Engineer: The target is a DUF6303 family protein from Streptomyces, or possibly one domain of it. Its sequence is MNARTLTAQFSSNGGAWRLYVVVPGAPDWPAFRWESTDSVPAVAERRAVLAALGFEPLAGAEWSWTEDSQDPDDDSTPPVLIAALPVREAVPV

The starting binder is a nanobody: QVQLQESGGGLVQAGGSLRLSCAASGSLGSNYLRGWYRQAPGKEREFVATITSRGRIVYADSVKGRFTISRDNAKNTVYLQMNSLKPEDTAVYYCAVLEVTYSIHEDSKYYWGQGTQVTVSS

Predicted complex (target, then binder):
Amino acid sequence: MNARTLTAQFSSNGGAWRLYVVVPGAPDWPAFRWESTDSVPAVAERRAVLAALGFEPLAGAEWSWTEDSQDPDDDSTPPVLIAALPVREAVPV
Amino acid sequence: QVQLQESGGGLVQAGGSLRLSCAASGSLGSNYLRGWYRQAPGKEREFVATITSRGRIVYADSVKGRFTISRDNAKNTVYLQMNSLKPEDTAVYYCAVLEVTYSIHEDSKYYWGQGTQVTVSS
Repeated sequence: MNARTLTAQFSSNGGAWRLYVVVPGAPDWPAFRWESTDSVPAVAERRAVLAALGFEPLAGAEWSWTEDSQDPDDDSTPPVLIAALPVREAVPV
Repeated sequence: QVQLQESGGGLVQAGGSLRLSCAASGSLGSNYLRGWYRQAPGKEREFVATITSRGRIVYADSVKGRFTISRDNAKNTVYLQMNSLKPEDTAVYYCAVLEVTYSIHEDSKYYWGQGTQVTVSS
């Protein structure tokens, strides 16, 4: 059986950054929401949060950014940025 | 509900060492990061090092090989051993606890210490 690859997403919601792991079939997803919007959390900090959630990036993976509209059916609404990263469940230390 | 107390900051010459401590009191959740952030004057706060409740350690690239994070669960304390200090390491160092959730609808919790000054002279 192949190791299961999931997607972590990192986006701003309501002026604060959030990182979560999309778990297909689950009623809700592991998540963390930063309190401040002064700066974009650094990649190392996102990696630390992923580890606390029980996940790790696939080897060599990097965050991939996508731009969309706040209302995806209305391109005149403000842009939103979403980053994605392939992850897997971390091996216990 | 969680209170954090830092100690161990001070003035040191470049190339020197300091050891920071952060004792926590109160209840921690089951999944969290404990660690250190720092902020130099006129700059944004930056991530330094964390250890997860499960023991995973992550360092910022700028400190790898020089700083070591560790914990003592009996004392509910984390430590940051800082070696080969450089003037660029001068900052207020903040101890932190960040709790993760299992729901995108729950607010995450942050706890911050009051900070300890580290000054590295050339």

Where is the site?

Analyst: It spans the target's helix around A48, the strand around F32 and nearby loops. Numbering is sequential along each chain, with no antibody scheme. However plausible, these structures and binding effects are computed, not measured. Each trial is compared with the parent sequence, the best so far, which stays unless I say otherwise.

Engineer: With T52Q/Y110R, does the binder hold on any differently?

Analyst: Yes, its predicted hold weakens. In CDR2, Q52 trades packing against target A51 for a backbone hydrogen bond. In CDR3, R110 forms a salt bridge with target D38 but loses tyrosine's hydrogen bonds to target R33, W34 and E35. Either replacement could be responsible.

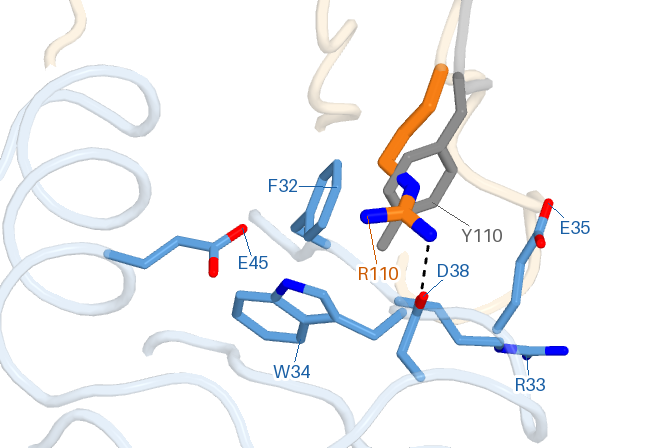
Y110R near target F32, W34 and D38, with the old side chain gray, the new orange and target residues blue. The close-ups each come from a single predicted structure, whose polar contacts are dashed; the text goes by what most predictions agree on, which may be fewer bonds.

Engineer: Can I order Y102R/H105N without losing binding?

Analyst: Yes, predicted binding holds about steady. Both CDR3 positions only graze the target around D28, before and after, which may explain their tolerance.

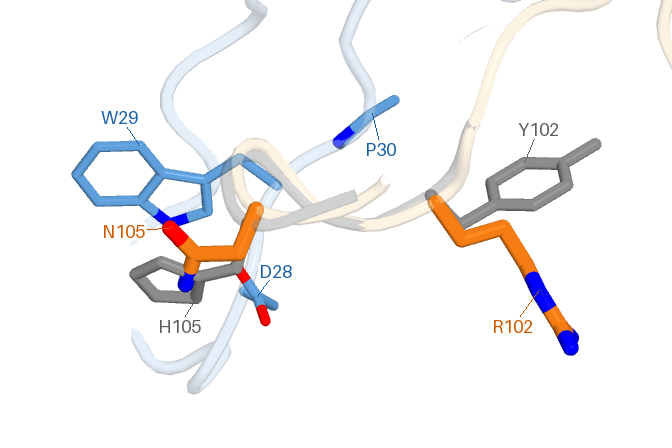
Y102R/H105N beside target D28, W29 and P30.

Engineer: Would G55R/S108F/Y110F impair recognition?

Analyst: Yes, severely, with no reliable binding pose predicted. Binder S108 and Y110 normally hydrogen-bond to the backbone around target R33, which phenylalanine side chains cannot do. Added bulk at CDR2 position 55, near target V93, may also matter.

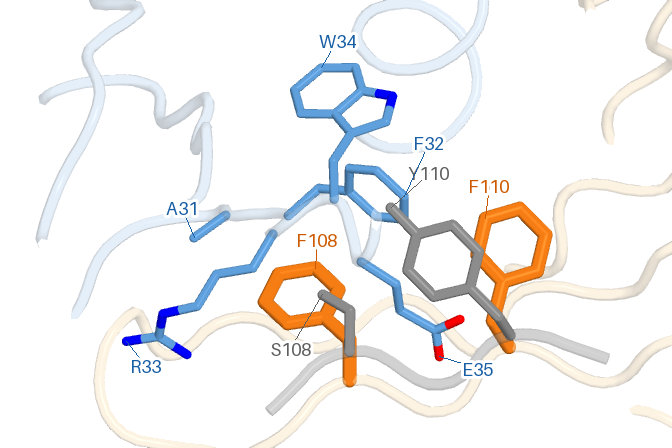
Y110F and S108F beside target F32, R33 and W34.

Engineer: How does L33W/Y102F/S108W alter the interaction?

Analyst: The modelled interaction is greatly diminished, leaving no trustworthy pose. L33, in CDR1, lies against the target helix, and binder S108 against target F32 and R33. Tryptophan may be too large for either spot.

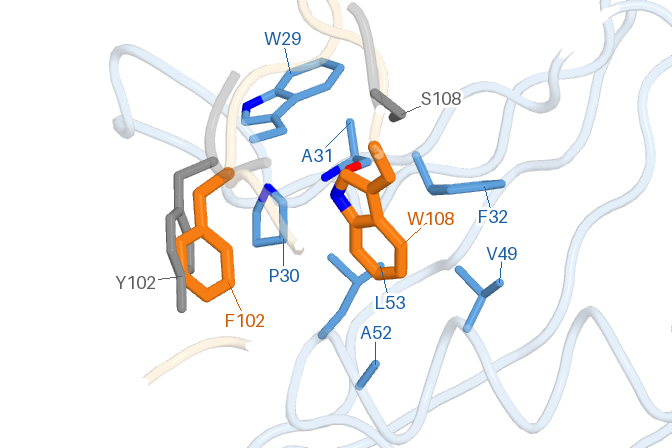
S108W and Y102F near target P30, A31 and F32.

Engineer: How does L33A/R34E change affinity?

Analyst: The prediction raises it, making this the parent sequence. Binder L33 rests on target A48, V49 and A52, whereas alanine only brushes the helix. Binder position 34 makes no lasting contact either way. Binder T50 now meets target A48, so a smaller side chain may let the helix settle, though neither replacement is isolated.

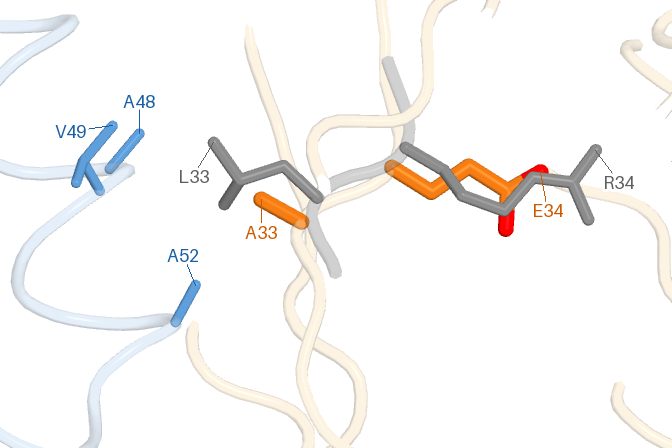
L33A/R34E with target A48, V49 and A52.

Engineer: After R54K/E99I/S103E, does binding go down?

Analyst: Yes, predicted binding falls sharply, without a dependable pose. Binder R54 and E99 have only marginal contacts, but S103 hydrogen-bonds to target D28. Glutamate there would put like charges together, a plausible cause.

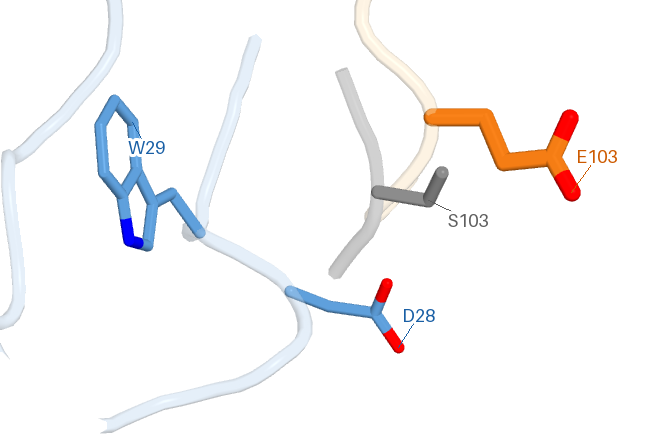
S103E beside target D28 and W29.

Engineer: Does E99F/S103L change the binder's hold?

Analyst: Yes, the predicted hold is far weaker, with no convincing pose. Leucine cannot supply serine's hydrogen bond to target D28. However, binder E99, at the edge of target F32, changes in both this trial and the previous one, so it remains a suspect.

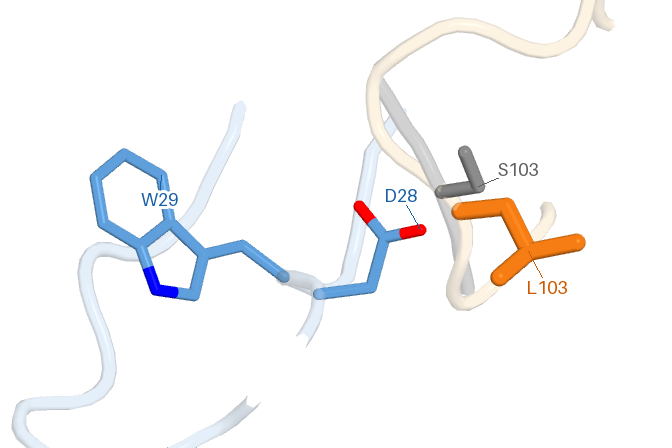
S103L beside target D28 and W29.

Engineer: Can I order Y59F/Y102P without losing binding?

Analyst: Yes, binding is expected to improve, and this becomes the parent sequence. Binder position 59 loses a backbone hydrogen bond to target R47, and position 102 eases off target P30, while binder I104 gains packing against target R18. Proline may stiffen CDR3 in a useful shape, but the contacts don't settle it.

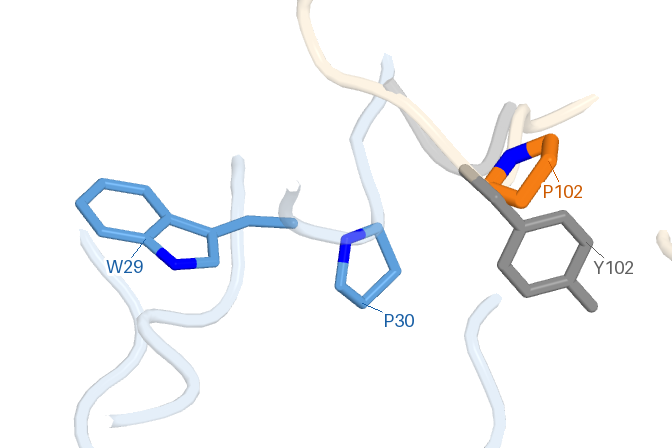
Y102P beside target W29 and P30.

Engineer: Would T52Q/Y110N impair recognition?

Analyst: Yes, predicted recognition suffers. Binder N110 still meets target F32 but loses tyrosine's hydrogen bonds to target W34 and E45. Binder Q52 adds a bond to the backbone of target A48. Both T52Q variants lose ground, hinting that glutamine is too long here.

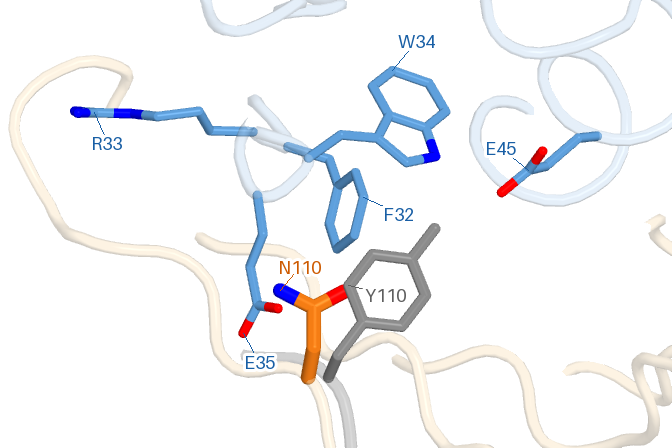
Y110N near target F32, W34 and E45.

Engineer: How does P102Y/D107K alter the interaction?

Analyst: The computed interaction is diminished. Binder D107 forms a salt bridge with target R33, whereas lysine shares that arginine's charge and makes no stable contact. Position 102 still skims the target loop, though losing proline's rigidity could contribute.

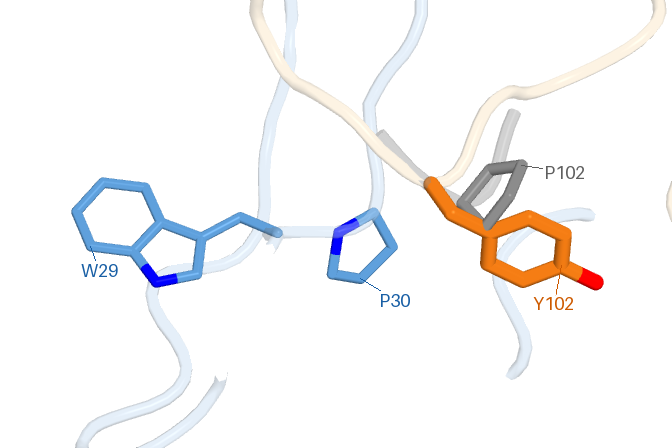
P102Y beside target W29 and P30.

Engineer: How does T52S/E106L/Y110S change affinity?

Analyst: Predicted affinity rises, giving a new parent sequence. Binder S52 keeps contact with target A51 but leaves A52, and binder position 106 stays off the target. S110 gives up tyrosine's hydrogen bonds and most of its packing, and the D107 salt bridge disappears. The contacts don't explain the gain, but those interactions appear dispensable.

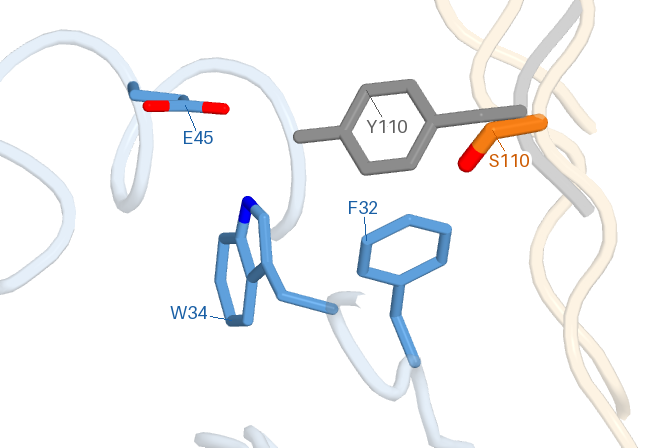
Y110S near target F32, W34 and E45.

Engineer: After Y32D/S103G, does binding go down?

Analyst: Yes, steeply in the prediction. Binder position 32 only grazes target A52 either way. Glycine at 103 gains a backbone bond to target W29 but loses the hydrogen bond and packing with D28. That again suggests serine matters, although Y32D could contribute.

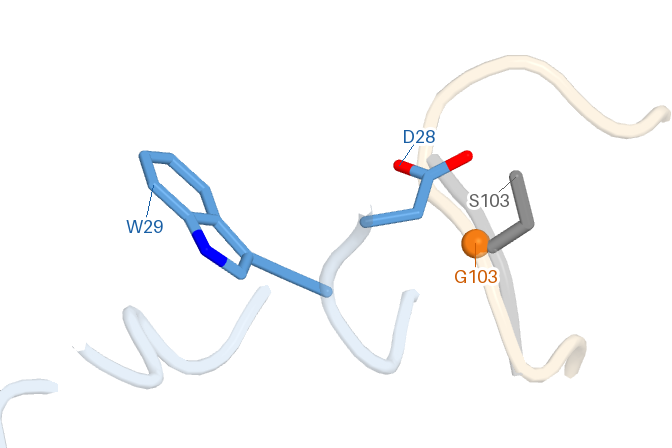
S103G beside target D28 and W29.

Engineer: With A33G/S52G, is the hold any different?

Analyst: Yes, the modelled hold loosens. Binder position 33 loses its light touch on target A48, and position 52 its packing against target A51. Glycine probably trims too much and may make the loops floppier.

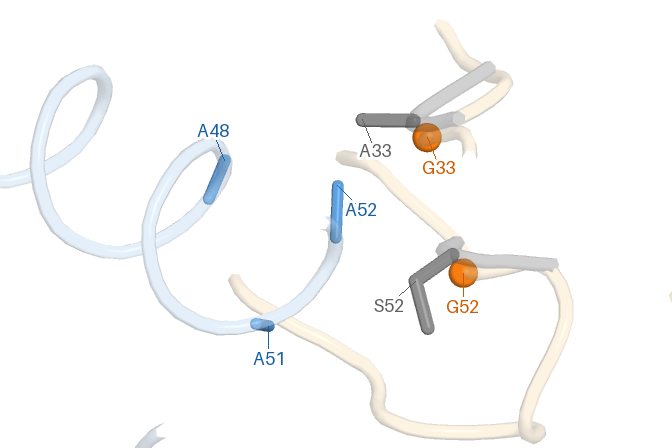
A33G/S52G facing target A48, A51 and A52.

Engineer: Can I order L98I/P102F/H105N without losing binding?

Analyst: No, expect a large drop. In CDR3, I98 adds contact with target A52 and F102 presses against target D28, W29 and P30, while N105 stays peripheral. But the pose shifts, and framework Y37 loses target E45. The extra packing may come at the cost of the framework's fit.

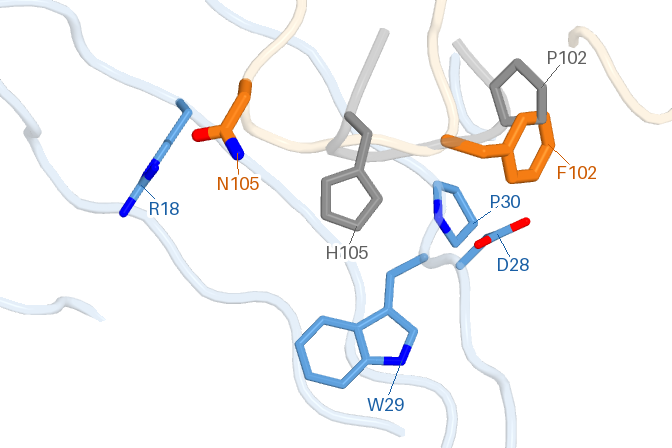
P102F and H105N near target R18, D28, W29 and P30.

Engineer: Would Y32M/I104Q impair recognition?

Analyst: Yes, predicted recognition is badly impaired. Binder I104 nestles against target R18, Y20 and A31, with its backbone bonded to D28 and W29. Glutamine keeps none of this, binder M32 loses a faint contact, and the pose moves. Removing a hydrophobic anchor is the likelier cause.

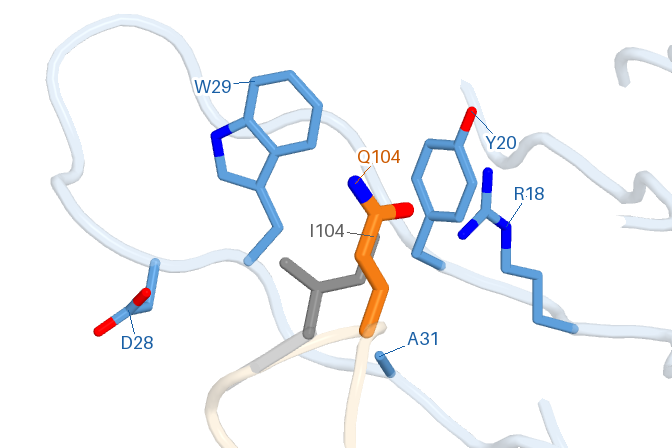
I104Q near target R18, Y20, W29 and A31.

Engineer: How does R54S/G55D alter the interaction?

Analyst: The predicted interaction is essentially unaltered. Binder position 54 loses packing against target G54, and position 55 its slight contact with target V93. This edge of CDR2 seems to contribute little.

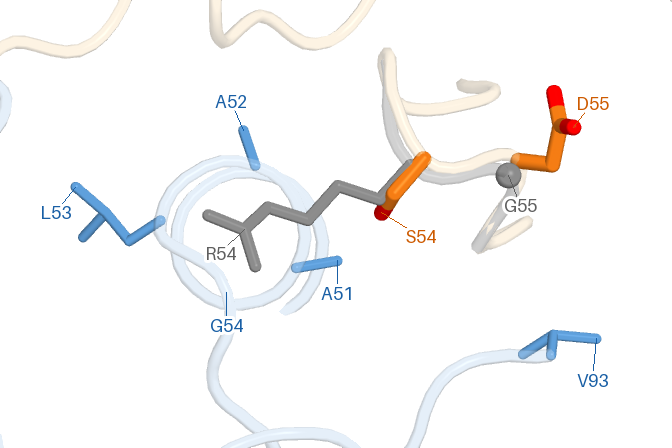
R54S/G55D near target A51, G54 and V93.

Engineer: How does G55Y/L98Y change affinity?

Analyst: Computed affinity drops a long way. Binder Y55 stays marginal, while Y98 reaches beyond target F32 to A48, V49 and A52. Framework Y37 and F47 both lose target E45, so the ring may wedge the helix out of place.

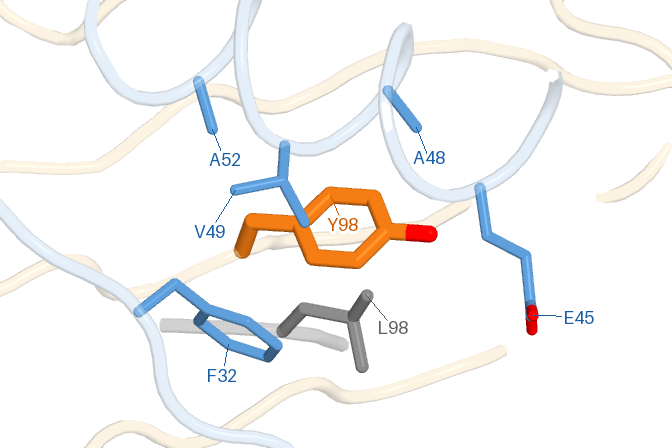
L98Y among target F32, E45, A48, V49 and A52.

Engineer: After V100P/T101N, does binding go down?

Analyst: Yes, the predicted loss is large. Binder P100 keeps target A52 and L53 but loses F32. N101 retains backbone pairing with target A31 but loses threonine's side-chain bond to it. Binder I104 and S108 also lose packing, suggesting a distorted CDR3.

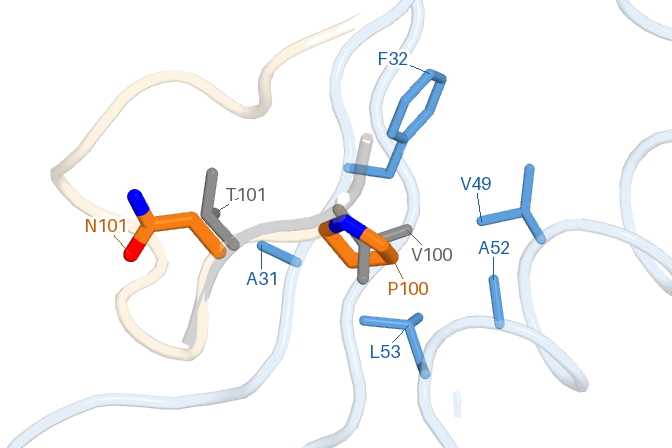
V100P/T101N near target A31, F32, A52 and L53.

Engineer: Which design is best overall?

Analyst: The one carrying L33A/R34E/T52S/Y59F/Y102P/E106L/Y110S, predicted to bind far better than the start, with a confidently modelled interface: QVQLQESGGGLVQAGGSLRLSCAASGSLGSNYAEGWYRQAPGKEREFVATISSRGRIVFADSVKGRFTISRDNAKNTVYLQMNSLKPEDTAVYYCAVLEVTPSIHLDSKSYWGQGTQVTVSS

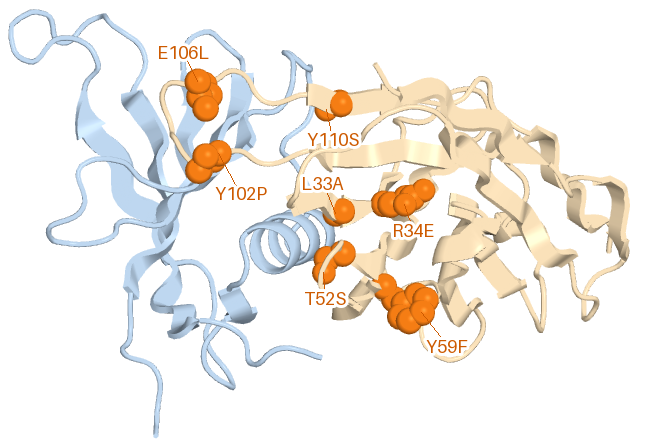
The final complex, with the target pale blue, the binder pale orange and changed side chains as orange spheres.

Engineer: What does this target want from a binder?

Analyst: The predictions favor keeping the CDR3 core: aliphatic L98 and V100 against target F32, T101 bonded to target A31, a small hydroxyl at 103 for target D28, hydrophobic I104 against target Y20, and small, polar S108 beside target R33. On the target helix, they favor framework Y37 and F47 around E45, with small side chains at binder positions 33 and 52, stopping short of glycine. Proline seems to suit binder position 102, while 54, 55 and 105 tolerate some polar replacements.

They disfavor bulky rings at binder positions 33, 98 and 108, glutamine at 52 or 104, and like charges facing target D28 or R33. Every trial combines replacements, so these preferences are inferences.